This site asks a binder to do two kinds of chemistry at once. It has a stretch of strand whose backbone can take hydrogen bonds, and beside that, hydrophobic side chains mixed in with acids and bases. Covering the greasy parts pushes water away from the polar ones, which then need new partners. The target is an archaeal mRNA interferase toxin of the RelE/StbE family, from a type II toxin-antitoxin system.

Target sequence: MKQNKPPLEPYFFEIKSDLEKKLIKLKKRDPLLFTRVKKKISEIIVNPTHYKPLKHGLKSIRRVHLDPYVLTFILHEDEQLVEFLDFDHHDKIYL

The starting design is a helical minibinder of 86 residues: MLSEEEIVERIIAAIRRVERDGTDESRAAAEELFRAVAEAMRDASSRDGRRIRSLAEYSVRLLRIFGADLELAEEQAEKVLRVIRR

Predicted complex (target, then binder):
């Protein structure tokens, strides 16, 4: 399972278009927070199963706190893919 | 036509050029390549072909989000290359 290059092979990942727009704005408005989100994305894709899901509708959404904000994603195990959905204040994130 | 491995190697080279140069010109050239690859692979039916299409489409988006800070995009492209070479 492990590769010879990095110790753990990161999952593939995608960023939903709504989140992409938010991240582009965030980079301009708050580059330090943007850097923290980027680091968190890097951490998540190495070990996404660490974050427990919350079941909503058809797919299990997983939450990661960067208080007072939340980053959300769906894990597609069969494709080894992490799909990042949204990043916003915890009061605004649908769960 | 180029092999799938050669296509991914070109994507990686373009990412590295953006990282090295950080110019609007290098980013525009990379975006043009990524879009051309995504269009060329739009009807791909094999798993590797679909991975390349997704990589190209996705690299356009990562370029918009991260600019020249493409560490994640490079890692993703290298992962695709390793999968194809297996």
């Amino acid at each position: 399972m492990k590769q010879n290059k990095p110790p753990l092979e990161p999952y593939f990942f995608e960023i939903k278009s709504d989140l992409e727009k938010k991240l582009i704005k965030l980079k301009k408005r708050d580059p330090l927070l943007f850097t923290r989100v980027k680091k968190k994305i890097s951490e998540i894709i190495v070990n996404p199963t660490h974050y427990k899901p919350l079941k909503h509708g058809l797919k299990s959404i997983r939450r990661v706190h960067l208080d007072p904000y939340v980053l959300t994603f769906i894990l597609h195990e069969d494709e080894q893919l992490v799909e990042f959905l949204d990043f916003d204040h915890h009061d605004k994130i649908y769960l | 036509m180029l092999s799938e491995e050669e296509i991914v190697e070109r994507i990686i080279a373009a990412i590295r050029r953006v990282e090295r140069d950080g110019t609007d010109e290098s980013r525009a050239a990379a975006e043009e390549l990524f879009r051309a690859v995504a269009e060329a692979m739009r009807d791909a039916s094999s798993r590797d072909g679909r991975r390349i299409r997704s990589l190209a489409e996705y690299s356009v988006r990562l370029l918009r989000i991260f600019g020249a800070d493409l560490e994640l995009a490079e890692e993703q492209a290298e992962k695709v290359l390793r999968v194809i070479r297996r």

All structures and changes in binding here come from computation, not measurement. Each trial mutates the current lead, meaning the best design so far, and is compared with it.

## Trial 1: L62S

Binder L62, on helix 3, rests against target F13. Under L62S, interaction with the target is predicted to be disfavoured, so the starting design stays the lead. Serine finds no lasting contact, and binder Y58 leaves target E14, although binder E71 picks up a salt bridge to target K38. A small hydroxyl is probably poor cover for a phenyl ring.

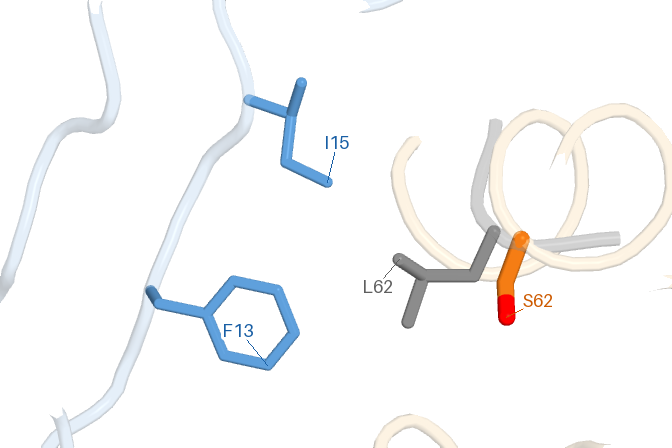
L62S beside target F13 and I15, with the old side chain in gray, the new one in orange and target residues in blue. These views use one predicted model apiece and draw its polar contacts as dashes; a bond that most other predictions lack is treated as absent in the text.

## Trial 2: R61F

On helix 3, binder R61 hydrogen-bonds to the backbone of target I15 and lies against target E20, forming a salt bridge. The R61F variant is modelled to engage the target less strongly than the current lead does. The ring reaches target I15, E20, L23 and I24, but the arginine's polar bonds are gone, as is the bridge from binder R64 to E20. The added hydrophobic contact apparently cannot pay for them.

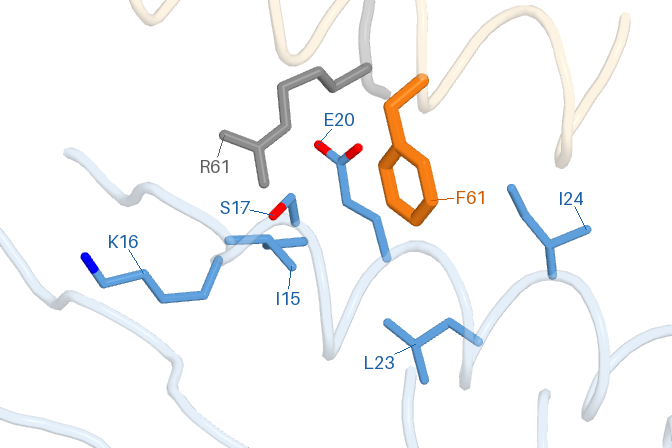
R61F with target I15, K16, S17, E20, L23 and I24.

## Trial 3: E71D

Binder E71, near the start of helix 4, only grazes target K38. Carrying E71D, the predicted complex appears far more stable than the current lead, and this variant takes over. D71 forms a salt bridge with K38. The charge is unchanged, so geometry is the likely explanation: aspartate is a methylene shorter and may hold its carboxylate by the lysine with less flexibility to give up.

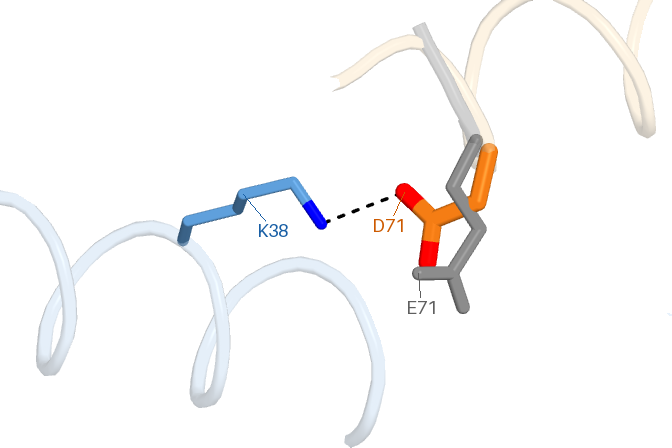
E71D next to target K38.

## Trial 4: E4N

Binder E4 sits on helix 1 and has no regular contact with the target. Under E4N, the interaction is expected to be essentially unaffected, and the mutation is not kept. Asparagine makes no contact either, which fits a position away from the interface. Binder K79 stops leaning on target E9, with no evident cost.

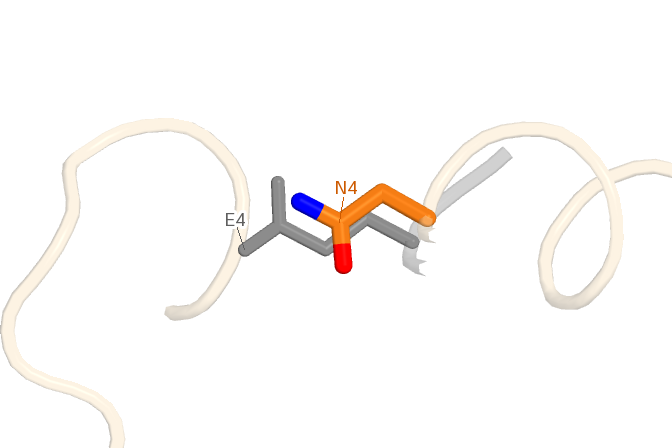
E4N, with no target residue near enough to draw.

## Trial 5: I65V

Binder I65, on helix 3, nestles among target E20, L23 and F34, while its backbone hydrogen-bonds to target K27. The I65V variant is predicted to engage the target far less strongly than the current lead. Valine still touches E20, L23 and F34, but the bond to K27 disappears. Losing a single carbon may loosen the fit enough to disturb the backbone, so touching the same neighbours need not mean filling the same space.

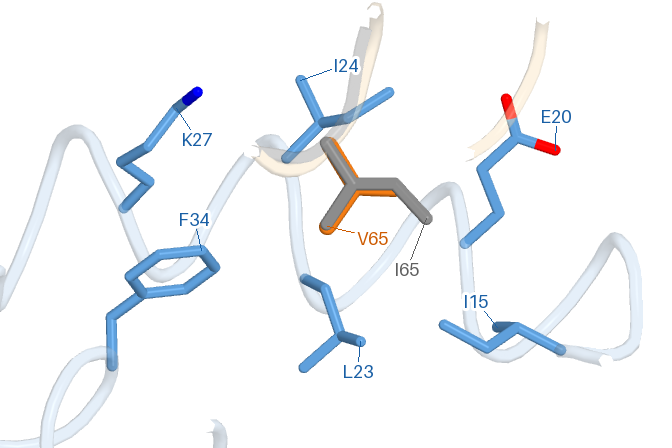
I65V among target I15, E20, L23, I24, K27 and F34.

## Trial 6: D69S

In the loop between helices 3 and 4, binder D69 lies against target K38 and pairs with its charge. With D69S, the computed complex appears less stable than the current lead. Serine keeps the contact and hydrogen-bonds to the lysine, but a neutral hydroxyl presumably attracts it less than a carboxylate does, even with binder D71 still nearby.

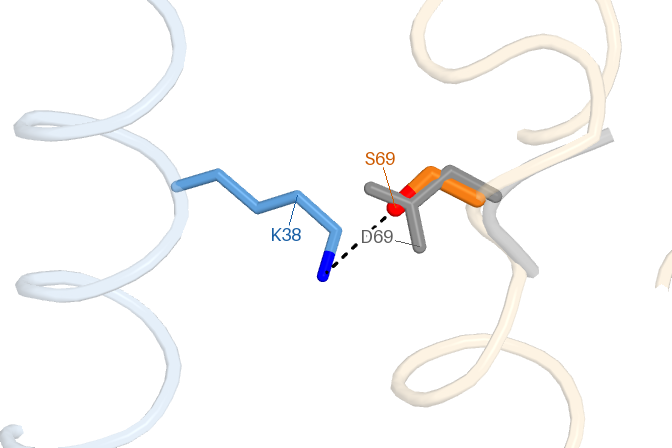
D69S beside target K38.

## Trial 7: R64A and K79Y

Binder R64, on helix 3, forms a salt bridge with target E20. Binder K79, on helix 4, runs along target E9, P10, Y11 and F12, bridging to E9 and hydrogen-bonding to the P10 backbone and target Q80. Under R64A and K79Y, interaction is predicted to be strongly disfavoured.

A64 just brushes target I24, and Y79 touches E9 and P10 without the lysine's polar bonds. Among other rearrangements, binder I65 loses its bond to target K27 and binder E75 gains one to target S42. Removing positive charge opposite both acids probably hurts, though the cost cannot be divided between the mutations.

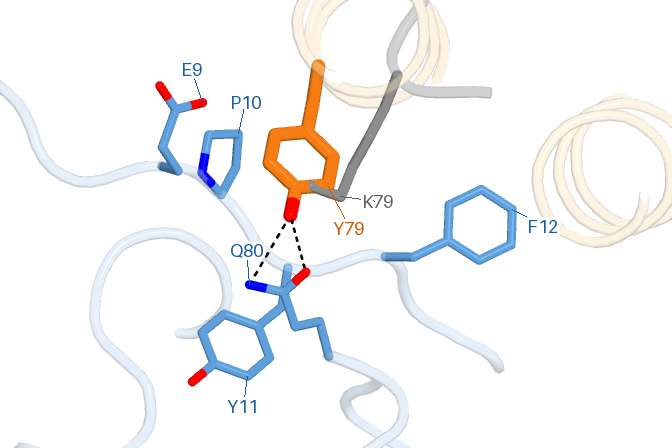
K79Y with target E9, P10, Y11, F12 and Q80.

## Trial 8: F66D and D69A

Binder F66, at the end of helix 3, sits against target F34 and K38, and binder D69 pairs with that same lysine. The F66D and D69A variant is computed to engage the target far less strongly than the current lead. It cannot be placed reliably on the target, so there are no new contacts to interpret. Plausibly, putting a charge beside F34 while removing a salt bridge undermines this whole corner.

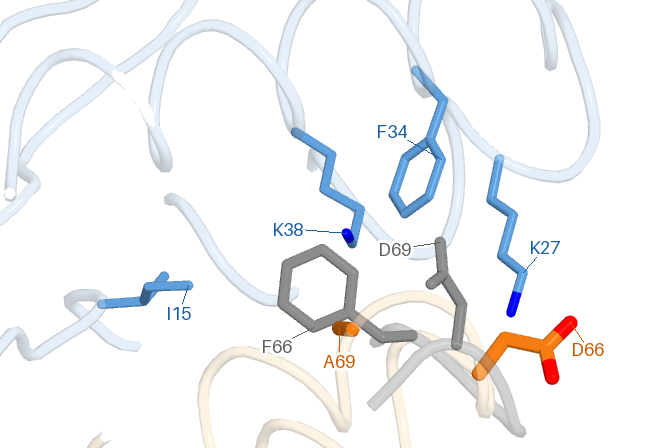
F66D and D69A laid onto the earlier design's pose, with target I15, K27, F34 and K38.

## Trial 9: K79V

Binder K79 now changes alone, starting from its contacts along target E9 to F12 and its bonds to target E9, P10 and Q80. Carrying K79V, the modelled complex appears far less stable than the current lead. Valine touches only P10 and F12. Lysine seems to suit this spot because it offers both a long hydrocarbon stem and a charged tip, and valine only partly replaces the stem.

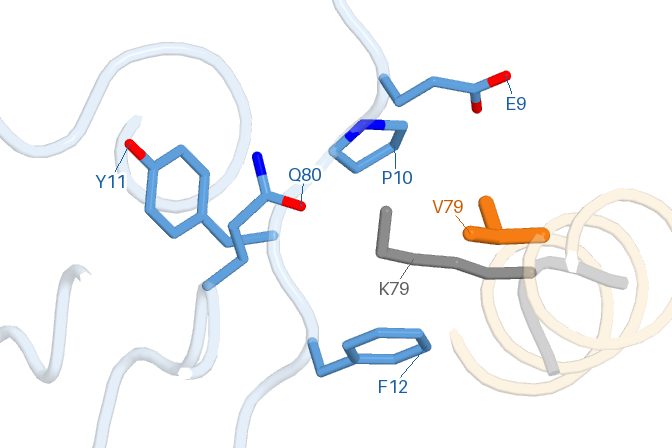
K79V facing target E9, P10, Y11, F12 and Q80.

## Trial 10: F66Q and D69S

These mutations replace the binder ring that meets target F34 and K38, along with the loop acid that pairs with K38. Under F66Q and D69S, interaction is expected to be heavily disfavoured. No trustworthy bound arrangement emerges. D69S alone carries a smaller penalty against the same lead, which suggests that exchanging the ring for a flexible amide adds damage of its own.

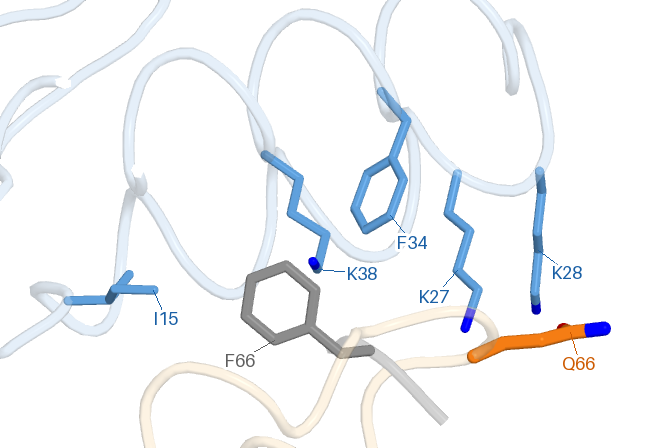
F66Q superimposed on the earlier design's pose, with target I15, K27, K28, F34 and K38.

## Trial 11: Q76R

From helix 4, binder Q76 hydrogen-bonds to the backbone of target Y11 and F13 and touches target F12 and F13. The Q76R variant is predicted to engage the target much less strongly than the current lead. Arginine holds on to F13 but loses Y11 and F12. Binder I65 also loses its bond to target K27, and binder K79 no longer rests on target E9.

A glutamine amide can both donate and accept hydrogen bonds, matching the NH and carbonyl groups along a strand. Arginine's side chain is longer and only donates, which probably spoils the match.

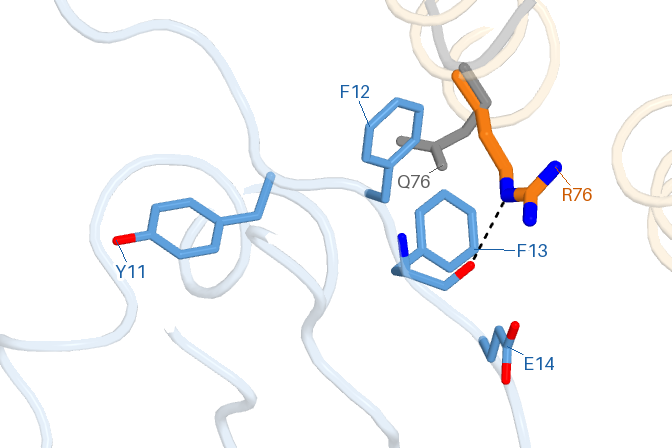
Q76R against target Y11, F12, F13 and E14.

## Trial 12: Y58D and F66Y

Both binder positions lie on helix 3, where Y58 touches target E14 and F66 touches target F34 and K38. Carrying Y58D and F66Y, the predicted complex appears more stable than the current lead, so both mutations go forward alongside E71D.

Y66 keeps the phenylalanine's partners, and binder R51 settles against target F12. D58, however, puts a negative charge close to E14, which should be repulsive. The contacts do not clearly explain the gain, and neither mutation is tested alone.

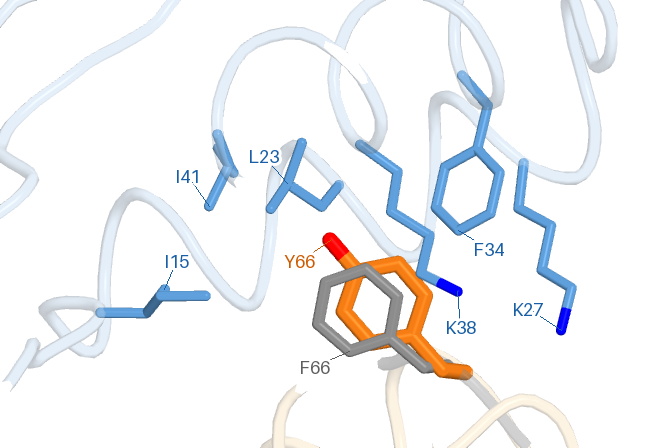
F66Y with target I15, L23, K27, F34, K38 and I41.

## Trial 13: K79Q and R82Y

On helix 4, binder K79 and R82 each form a salt bridge with target E9, and K79 also lies along target P10, Y11 and F12. Under K79Q and R82Y, interaction is computed to be disfavoured. Glutamine retains the hydrogen bond to the P10 backbone and touches P10 and F12, while Y82 finds no stable partner. Leaving E9 without these positive charges is the likely cost.

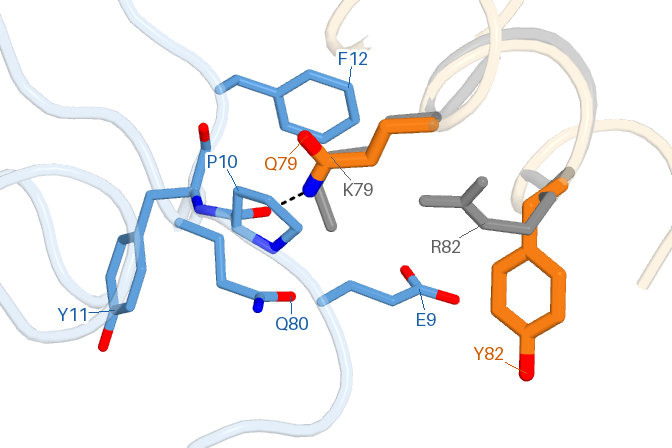
K79Q and R82Y near target E9, P10, Y11, F12 and Q80.

## Trial 14: D58Q

Binder D58 sits on helix 3, close to the like charge of target E14. The D58Q variant is predicted to engage the target more strongly than the current lead, and replaces it. Glutamine lies against E14 and hydrogen-bonds to the backbone of target I15, and binder S54 gains a hydrogen bond to E14. Relief of repulsion and the new bonds probably outweigh the lost contacts of binder L72 with target S42 and binder K79 with target Q80.

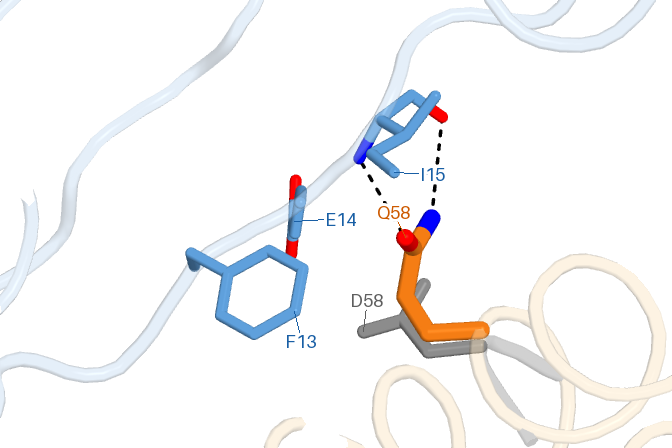
D58Q beside target F13, E14 and I15.

## Trial 15: V83L

Binder V83, near the end of helix 4, touches target F12. With V83L, the modelled complex appears about as stable as the current lead, which stays in place. Leucine meets the same ring, while binder K79 loses its close fit with target P10. The extra bulk seems tolerated but brings no net benefit.

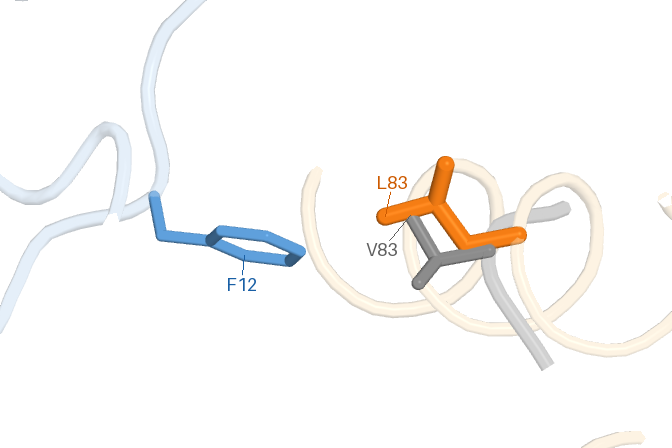
V83L next to target F12.

## Trial 16: R47Q

Early in helix 3, binder R47 forms a salt bridge with target E79. Under R47Q, interaction is predicted to be largely unaffected, and the current lead keeps its arginine. Glutamine has no persistent target contact, so the bridge seems to be worth little. That would fit a peripheral ion pair whose charges are nearly as well satisfied by water.

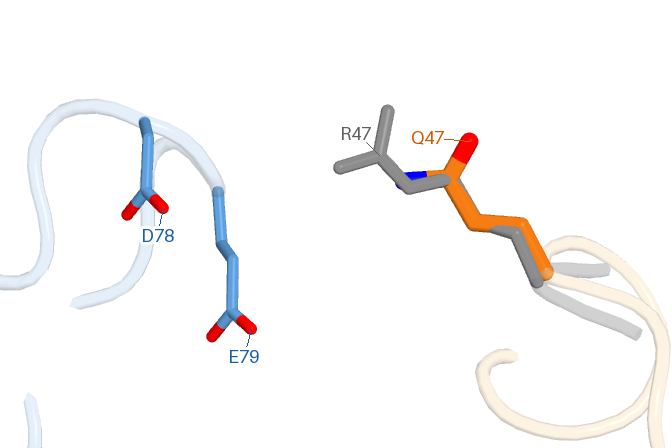
R47Q with target D78 and E79.

## Trial 17: Q58W and R61Y

Binder Q58 and R61 both hydrogen-bond to the backbone of target I15. Q58 also touches target E14, while R61 touches target S17 and pairs with target E20. The Q58W and R61Y variant is expected to engage the target far less strongly than the current lead.

W58 contacts target F13 and E14 and bonds to the F13 backbone, and Y61 rests on target E20 and I24. The salt bridge and the bonds to I15 vanish, and binder I65 loses contact with I15 too. As with R61F, rings seem a poor exchange for this polar network, though either mutation could dominate.

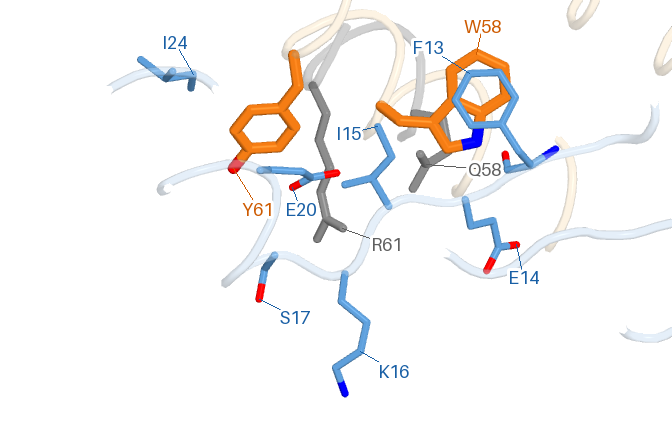
R61Y and Q58W with target F13 through S17, E20 and I24.

## Trial 18: Y66P and K79V

Binder Y66 lies against target F34 and K38, while binder K79 bridges to target E9 and runs along target P10 to F12. Carrying Y66P and K79V, the computed complex appears far less stable than the current lead.

The binder shifts on the target, leaving P66 just within reach of target K28 and V79 against target P10 and F13. Binder Q58 and R61 lose contacts around target E14 to S17, while binder R47 and R50 gain some around target E79. K79V is already costly alone in an earlier lead, and proline may add to that by removing the ring and distorting the helix.

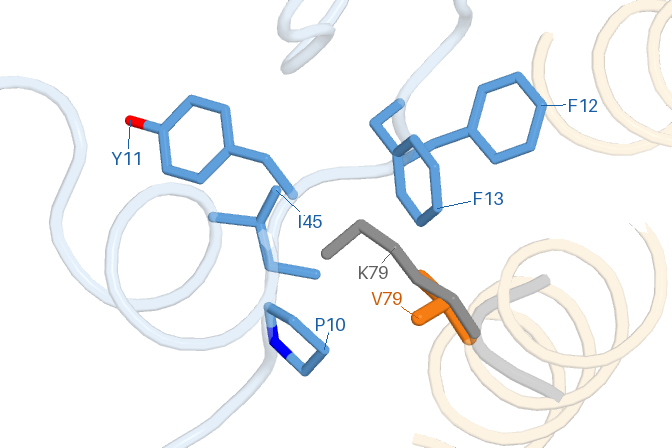
K79V with the old binder laid onto the new pose, showing target P10, Y11, F12, F13 and I45.

## The final design and what the target wants

The best design overall comes from trial 14. It differs from the start by Y58Q, F66Y and E71D, is predicted to bind far better, and has a confidently modelled interface.

Final sequence: MLSEEEIVERIIAAIRRVERDGTDESRAAAEELFRAVAEAMRDASSRDGRRIRSLAEQSVRLLRIYGADLDLAEEQAEKVLRVIRR

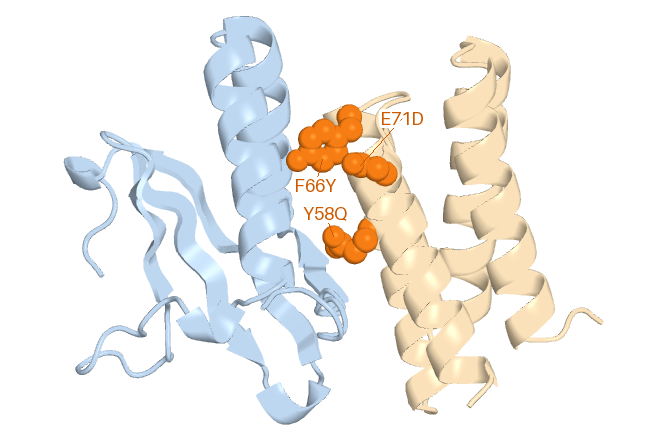
The whole final complex, with the target in pale blue, the binder in pale orange and side chains that differ from the start as orange spheres.

The predictions favour a binder whose helices 3 and 4 supply hydrogen bonds to the target's backbone from P10 to I15. That means glutamine at binder positions 58 and 76, arginine at 61 and lysine at 79. The last two also pair with target E20 and E9, supported by binder R64 and R82, whose separate contributions are untested. Opposite target K38, the predictions favour aspartate at both 69 and 71, and at 71 the shorter acid does far better than glutamate.

For the hydrophobic surface, the preferred binder residues are leucine at 62 over target F13, isoleucine at 65 against target L23 and F34, and probably an aromatic ring at 66. Binder positions 4, 47 and 83 tolerate the substitutions tried. The changes predicted to be worth avoiding are shrinking the central hydrophobic side chains, placing an acid next to target E14, stripping the charges that face target E9, E20 and K38, and swapping the side chains that bond to the target's backbone for bulkier ones that cannot make the same bonds.